# Mutating a minibinder against Rhodococcus erythropolis NADH:FMN oxidoreductase

Target, NADH:FMN oxidoreductase: MSDKPNAVSSHTTPDVPEVAATPELSTGICAGDYRAALRRHPAGVTVVTLDSGTGPVGFTATSFSSVSLEPPLVSFNIAETSSSINALKAAESLVIHLLGEHQQHLAQRFARSADQRFADESLWAVLDTGEPVLHGTPSWMRVKVDQLIPVGDHTLVIGLVTRVHAEEDDESAAAPLLYHEGKYYRPTPLGQ

Starting binder, 63 residues: SSNMSDKEFNELIKRLRDQSDNPAMYSFGMSDDELVALLERALAAAKTPEDKRVIRFWLRRIR

Folding the sequences together gives this model.
Amino acid sequence: MSDKPNAVSSHTTPDVPEVAATPELSTGICAGDYRAALRRHPAGVTVVTLDSGTGPVGFTATSFSSVSLEPPLVSFNIAETSSSINALKAAESLVIHLLGEHQQHLAQRFARSADQRFADESLWAVLDTGEPVLHGTPSWMRVKVDQLIPVGDHTLVIGLVTRVHAEEDDESAAAPLLYHEGKYYRPTPLGQ
Amino acid sequence: SSNMSDKEFNELIKRLRDQSDNPAMYSFGMSDDELVALLERALAAAKTPEDKRVIRFWLRRIR
């Protein structure tokens, strides 16, 4: 329809002051340039899981970030169009898995059709608090949902870390799984 | 509507929603030009605002 993004199509558009009209700043760069720039940035691969009350929900996320030490907060993003968004908005808690290099198959499974994500019950178990946990994960954290902040076409989820799990021996822990330019990697230390 | 069955439409919408869980990692098994053409057909067939929003989210992302 219009050549402008309809980011505010369902919201009222406030009148732009005659003196300070800056519509170019509100549009930013085009989506193609944005994607091209961000493809160069690698991401750690995570899987988020939760109990919807009617069954397990989970999805691969590459937007995980630390936020705060005191209190211990983390974040990730979820698109407004996500099949998981309603379950996430209703959830009080969730688990974030920091996938190991051996878990590319889980990253792919939880990025594909939602119907198949939990179909293989050998891959997961349920915590006493209800959240699914993926077997073999070197590190995961249980998170209480603290804030849901609508930002553009996504919701920024802020969570309070209430429980952590890590492999007992750091030297035996699997290296993390990375995603960069459409491919999966494990890190290699610089200088050995 | 005219060239897309209800079954094809519903399968596409479900796929679009599932891929929206992490849109940075999308894969649809076709070129971007082919995907845009498919999404434009789907937009013409869409009957609800929710379905149109999903389709438009992806059109903005691919173009």

The binder's first helix and following loop lie against target residues Thr81 to Ser84 and Ala111 to Arg117, reaching Phe59, Thr60, Tyr179 and Tyr184. Its third helix meets target Thr81, Asp153 and Arg35.

All structures and binding effects here are computed, not measured. Each design is compared with the parent sequence, meaning the best one so far.

## D21H and M25L

With D21H and M25L included, the binder is predicted to fall far short of the parent sequence. Binder Asp21 originally hydrogen-bonds to target Ser82, Ser83 and Ser84 and pairs with Arg117, while binder Met25 rests against target Tyr179 and Tyr184. The mutant cannot be placed reliably. Losing a carboxylate suited to that polar pocket is a plausible cause, though M25L may contribute.

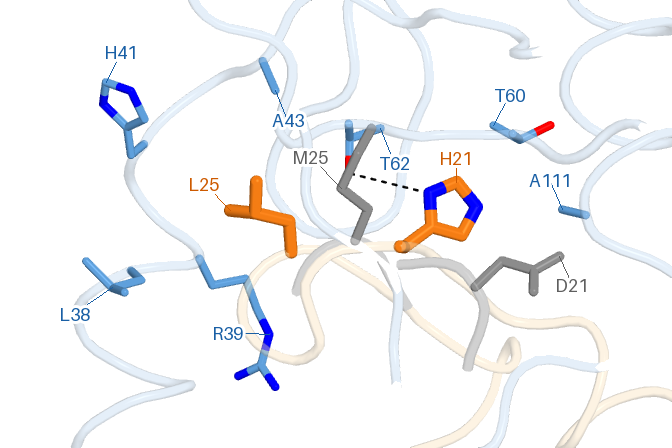
D21H and M25L near target Arg39, His41 and Thr60, with the old binder overlaid on the new pose, old side chains gray, new ones orange and target residues blue. The close-ups each come from a single predicted structure, whose polar contacts are dashed; the discussion ignores those that don't recur across predictions.

## R17W, P23L, M25V and R61Y

Once these four mutations are introduced, the predicted interaction weakens. In the parent sequence, binder Arg17 and Arg61 bond through their backbones to target Ser83 and Arg35, binder Pro23 grazes the surface, and Met25 lies against the target's tyrosines. Without a dependable pose, no single mutation can be blamed.

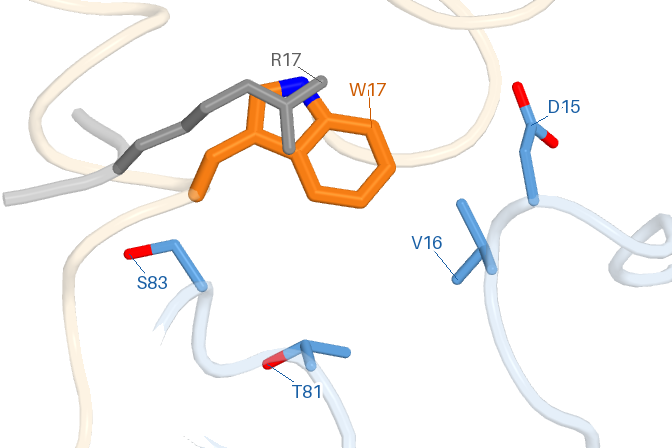
R17W near target Asp15, Val16, Thr81 and Ser83.

## F57N and R61Y

The F57N/R61Y mutant is expected to bind much as the parent sequence does, and is not kept. Binder Asn57 gives up most of phenylalanine's packing against target Ala79, Thr81, Asp153 and His154, while binder Tyr61 adds packing against target Arg35. The loss and gain may cancel.

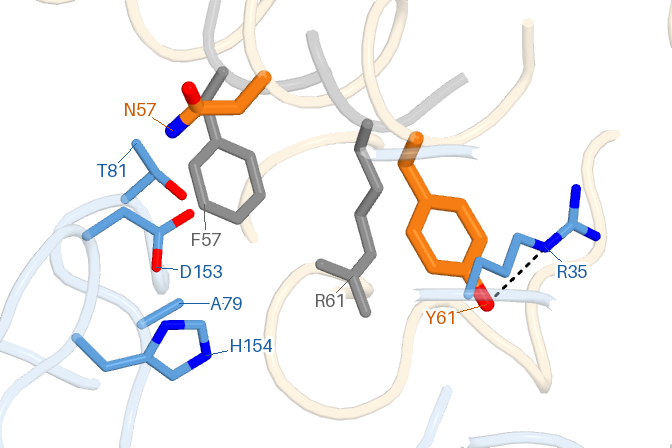
F57N and R61Y with target Arg35, Ala79, Thr81, Asp153 and His154.

## V36I

With V36I included, predicted binding tracks the parent sequence closely. Neither side chain at this position in the binder's second helix makes lasting contact with the target, and valine stays.

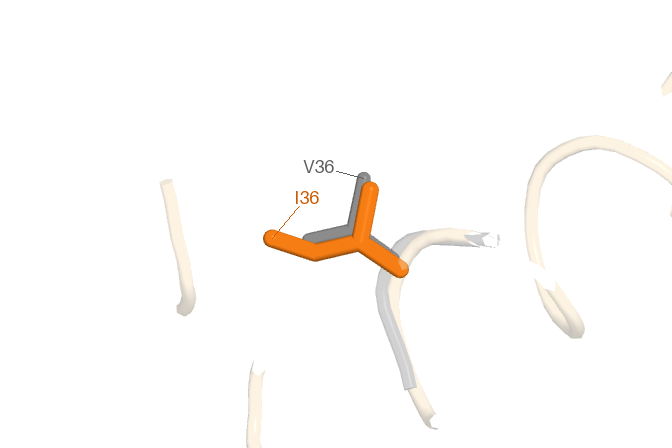
V36I, with no target residue close enough to draw.

## K14Y and R17T

Once K14Y and R17T are introduced, the modelled interaction weakens. Tyrosine cannot reproduce binder Lys14's salt bridge to target Asp115, and threonine suits a helix less well than binder Arg17, which lies against target Ser83. Either could matter, but the new pose is uncertain.

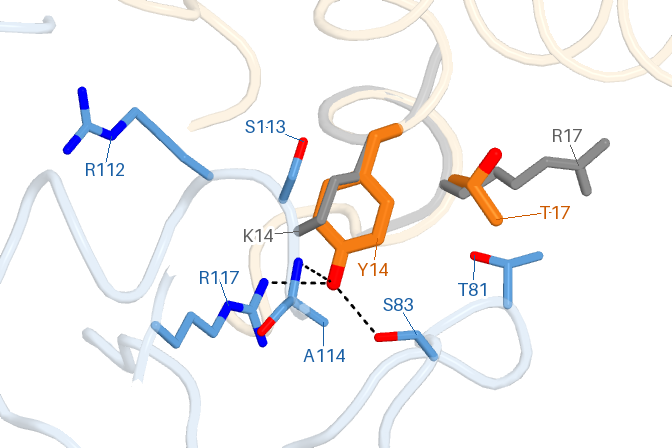
K14Y and R17T near target Ser83, Ser113 and Arg117, with the old binder overlaid on the new pose.

## R17Y and S20Y

The R17Y/S20Y mutant is predicted to bind far less avidly than the parent sequence. Binder Ser20 fits closely against target Thr81 and hydrogen-bonds to it, near binder Arg17's contact with target Ser83. Two bulky rings may crowd this target loop, although no reliable pose confirms it.

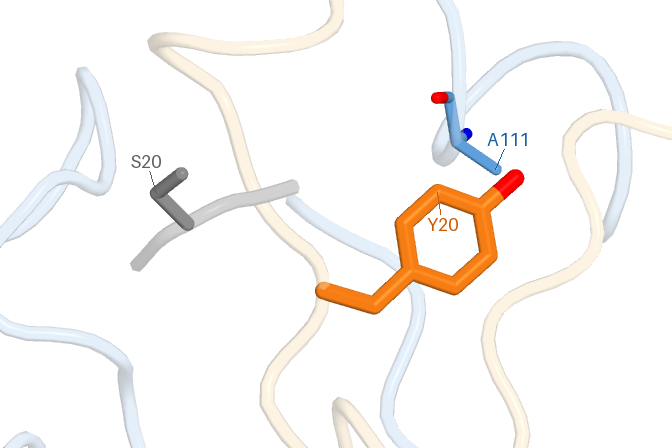
S20Y near target Ala111, with the old binder overlaid on the new pose.

## R53K

With R53K included, the binder is expected to match the parent sequence. Binder Arg53 only brushes target Glu80 and Thr81, whereas lysine forms a salt bridge with Glu80. The new pairing brings no evident benefit, and the design is set aside.

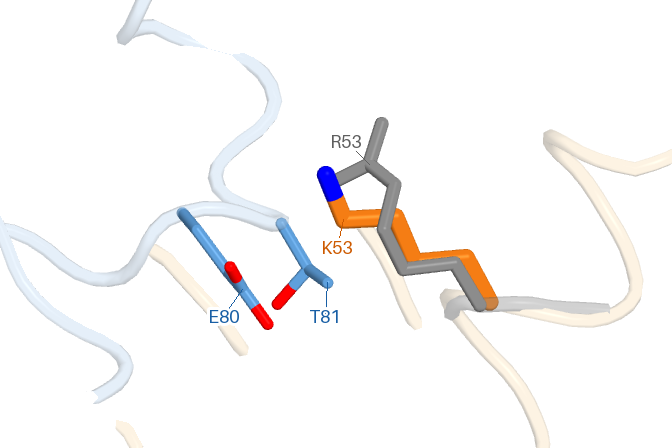
R53K beside target Glu80 and Thr81.

## D18I, D21Q, V54L and R56S

Once these mutations are introduced, predicted binding weakens and the pose becomes uncertain. Binder Asp18 and Asp21 originally hydrogen-bond to the target's serine-rich loop, binder Val54 touches target Thr81, and binder Arg56 has no regular partner. Removing both carboxylates is the likeliest explanation, but is not tested separately.

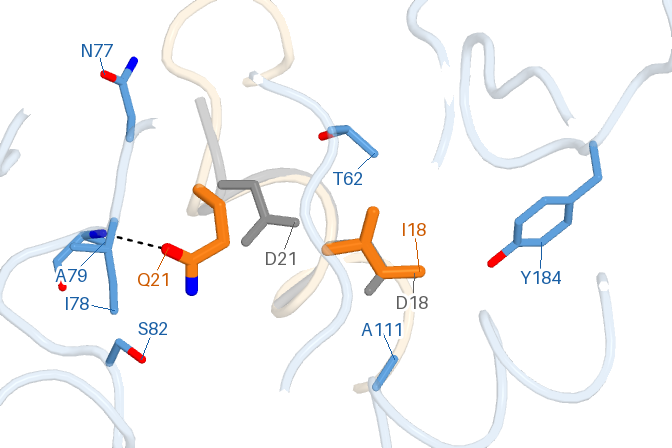
D21Q and D18I near target Ala79, Ser82 and Ala111, with the old binder overlaid on the new pose.

## S20Y and D21Y

The S20Y/D21Y mutant is predicted to bind far less avidly than the parent sequence, with no convincing placement. Tyrosines are probably too large to reproduce the hydrogen bonds that binder Ser20 and Asp21 make along target Thr81 to Ser84.

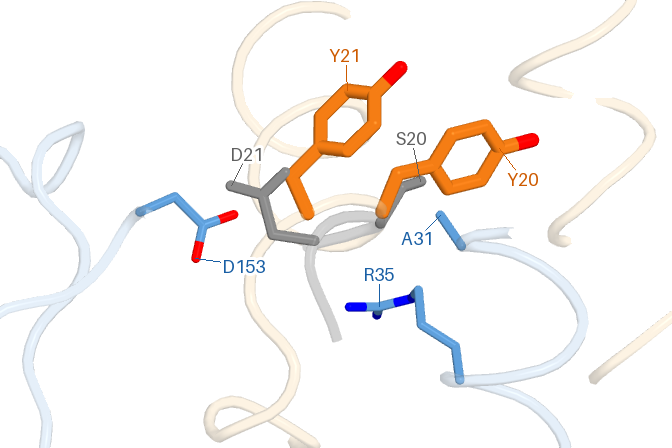
D21Y and S20Y near target Ala31, Arg35 and Asp153, with the old binder overlaid on the new pose.

## R61Y

With R61Y alone, the binder is predicted to outbind the parent sequence. Binder Tyr61 keeps the backbone hydrogen bond to target Arg35 and adds packing against it, plausibly because aromatic rings pair well with arginine. The gain comes despite binder Asp21 losing some hydrogen bonds, and suggests that F57N offset it earlier. R61Y is carried forward.

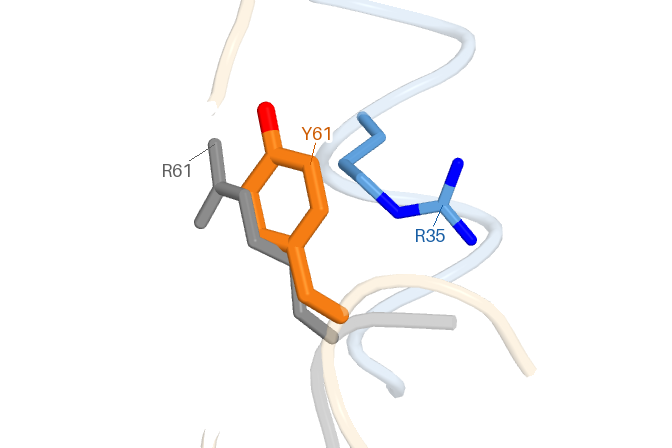
R61Y beside target Arg35.

## M25V and R53H

Once M25V and R53H are introduced, the computed interaction weakens. Binder Met25 spans target Thr60, Tyr179 and Tyr184, but the shorter valine reaches only Tyr179. Binder position 53 hardly engages the target before or after, so lost methionine packing is the more likely cause.

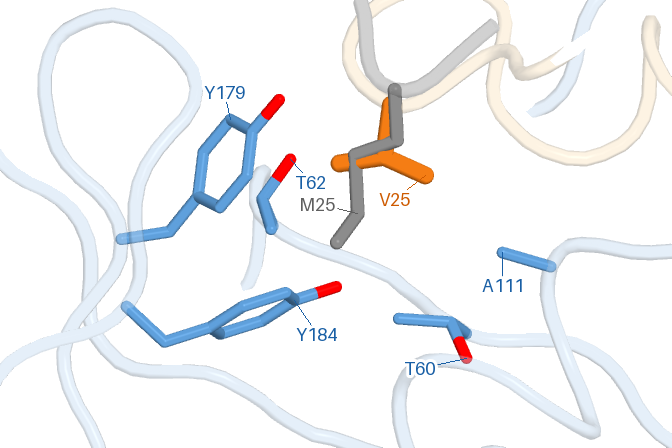
M25V among target Thr60, Thr62, Ala111, Tyr179 and Tyr184.

## R53K alongside Tyr61

The R53K mutant is expected to bind about as well as the parent sequence. Binder Lys53 merely skims target Thr81 here, without the Glu80 salt bridge, and the design is not kept.

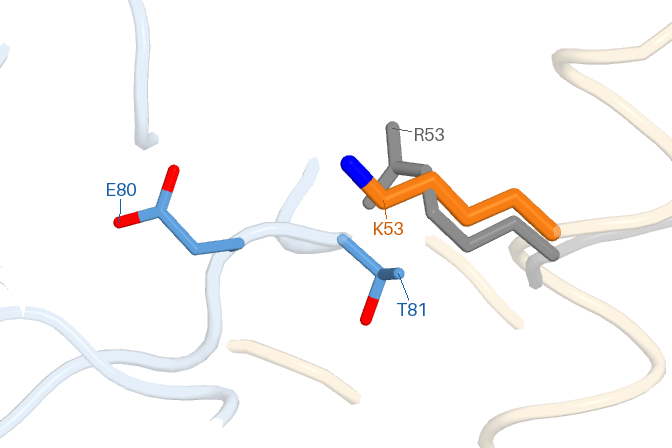
R53K near target Glu80 and Thr81.

## R15E and R53K

With R15E and R53K included, the binder is predicted to outbind the parent sequence slightly. Binder Arg15 has no stable target partner, whereas Glu15 touches and hydrogen-bonds to target Ser113. Binder Lys53 remains peripheral and is neutral alone, which points to Glu15 as the probable contributor. Both are carried forward.

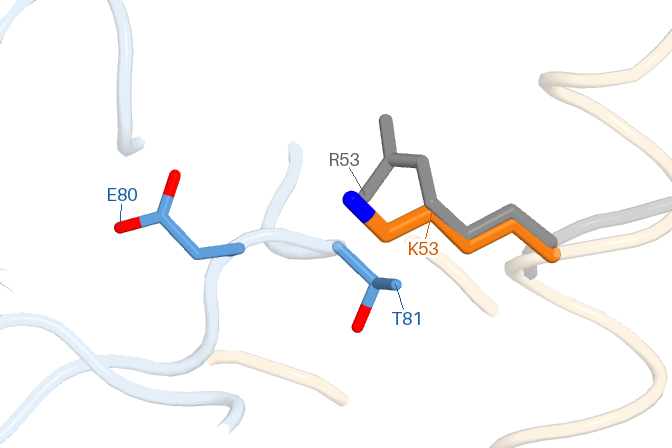
R53K with target Glu80 and Thr81.

## I62L

Once I62L is introduced, predicted binding persists essentially unaltered. Binder position 62 loses its backbone hydrogen bond to target Arg35, while binder Arg17 and Ala24 gain bonds to target Ser82 and Tyr179, perhaps in compensation. The parent sequence stands.

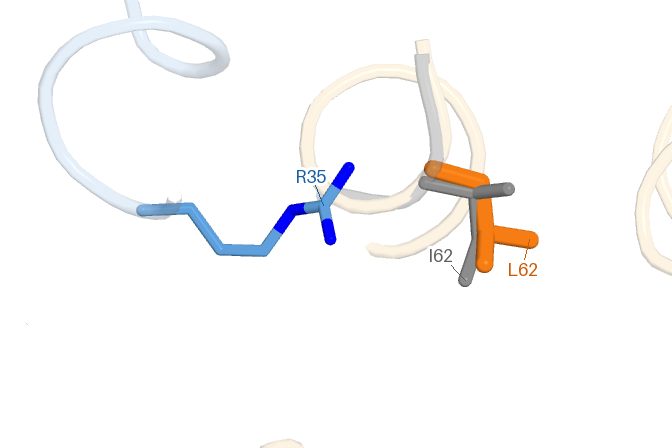
I62L beside target Arg35.

## N3G, K7E, Y26R and I62L

This quadruple mutant is predicted to bind more avidly than the parent sequence. Binder positions 3, 7 and 26 make no persistent target contact before or after, and Leu62 again loses the bond to target Arg35. Binder Asn22 and Met25 gain packing against target Ala111, while binder Asp21 trades target Ser84 and Arg117 for the backbone of Ala79. These shifts do not reveal which mutation helps. All four are carried forward.

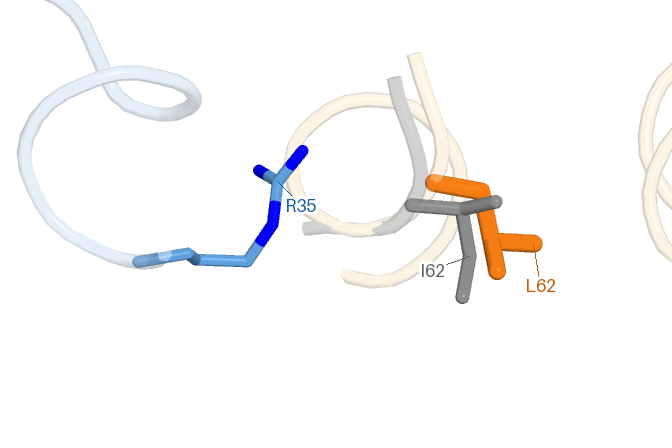
I62L near target Arg35.

## M25A, S27D, T48S and K53R

With these mutations included, the binder is expected to underperform the parent sequence. Binder Ala25 retains target Tyr179 but loses Thr60, Ala111 and Tyr184, and binder Asp27 loosens serine's contact with target Arg112. Binder positions 48 and 53 make little or no contact. As with valine, shortening Met25 is a plausible cause.

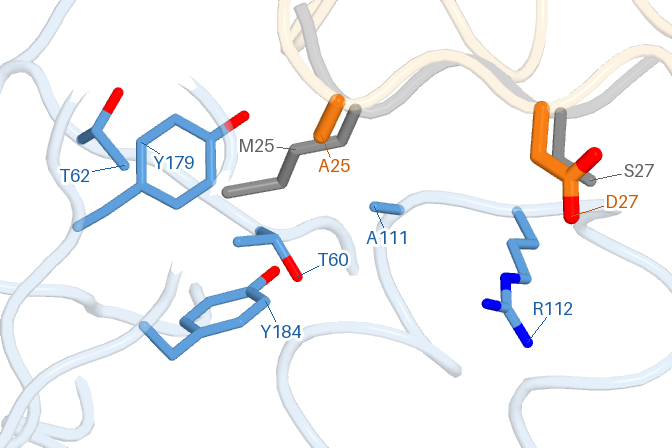
M25A and S27D with target Thr60, Ala111, Arg112, Tyr179 and Tyr184.

## K14Y and Y61E

Once K14Y and Y61E are introduced, the predicted interaction weakens sharply, leaving no trustworthy pose. The binder loses both the charge that pairs with target Asp115 and the ring that lies against target Arg35. Offering that arginine a glutamate does not rescue the combination.

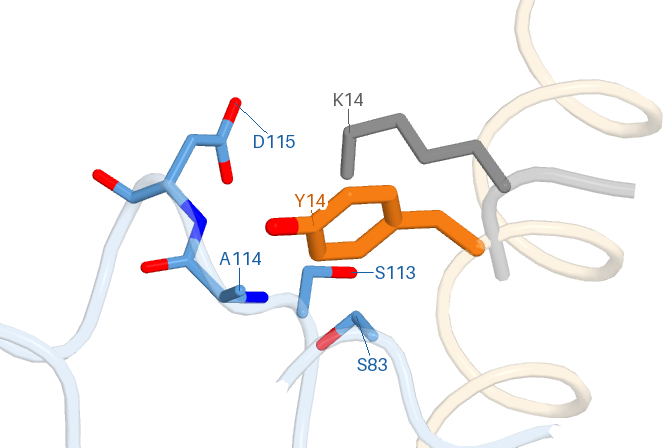
K14Y near target Ser83, Ser113, Ala114 and Asp115.

## R17Y and V54N

The R17Y/V54N mutant is predicted to bind far less avidly than the parent sequence. Binder Arg17 and Val54 contact the same target loop, at Ser83 and Thr81. A ring and a polar amide may disturb that fit, but the mutant's placement is too doubtful to tell.

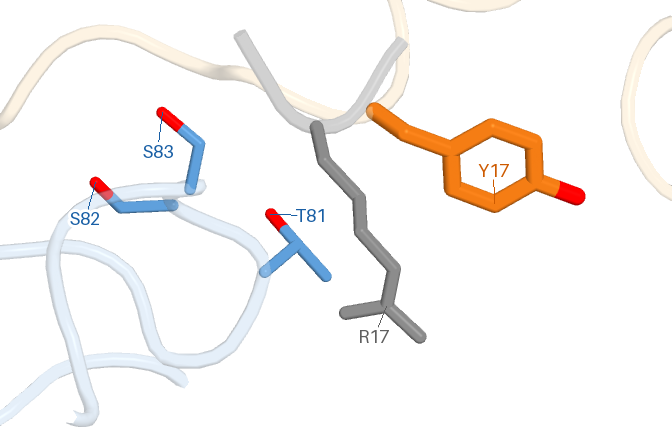
R17Y beside target Thr81, Ser82 and Ser83.

## R17W, D21L, N22S and S27R

With these mutations included, predicted binding falls far below that of the parent sequence, and the pose is unresolved. Leucine cannot make binder Asp21's side-chain hydrogen bonds, serine may not reach target Thr60 as binder Asn22 does, and binder Arg27 could repel target Arg112. Their effects cannot be separated.

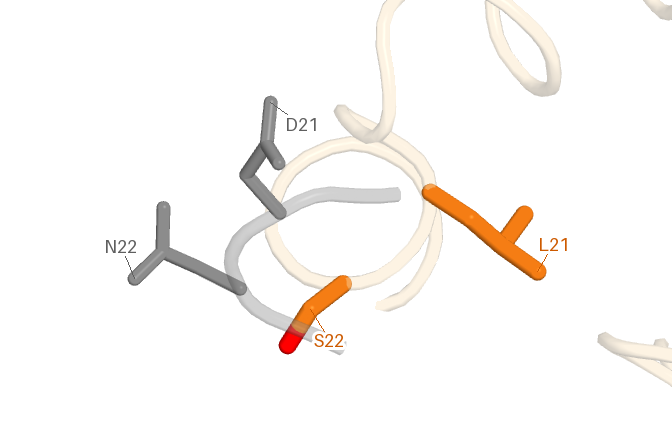
D21L and N22S, with the old binder overlaid on the new pose and no target residue close enough to draw.

## The resulting sequence

The best design carries N3G, K7E, R15E, Y26R, R53K, R61Y and I62L. It is predicted to bind far better than the starting binder, with a confidently modelled interface.

Final binder: SSGMSDEEFNELIKELRDQSDNPAMRSFGMSDDELVALLERALAAAKTPEDKKVIRFWLRYLR

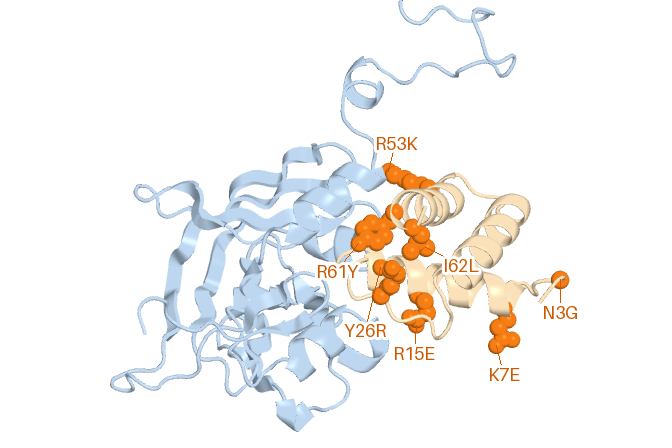
The whole final complex, with the target pale blue, the binder pale orange and side chains that differ from the start as orange spheres.

## What this target wants

The predictions favor compact polar residues at the binder's core interface: Asp18, Ser20 and Asp21 against target Thr81 to Ser83, and binder Asn22 against target Thr60. Beside them, they favor the long, flexible, hydrophobic Met25, which reaches target Tyr179 and Tyr184.

Around this core, they favor an aromatic ring at binder position 61 against target Arg35, the only gain traced to a single mutation. Binder Lys14 supplies a positive charge for target Asp115, binder Glu15 probably helps slightly at target Ser113, and binder Val54 and Phe57 provide hydrophobic packing on target Thr81. Conservative changes at binder positions 36, 53 and 62 make little difference alone.

The predictions disfavor bulky replacements at binder positions 20 and 21, shorter side chains at 25, and removal of Lys14 or Arg17. Every design with such a change fares worse, although each also carries other mutations, so these cautions remain inferences.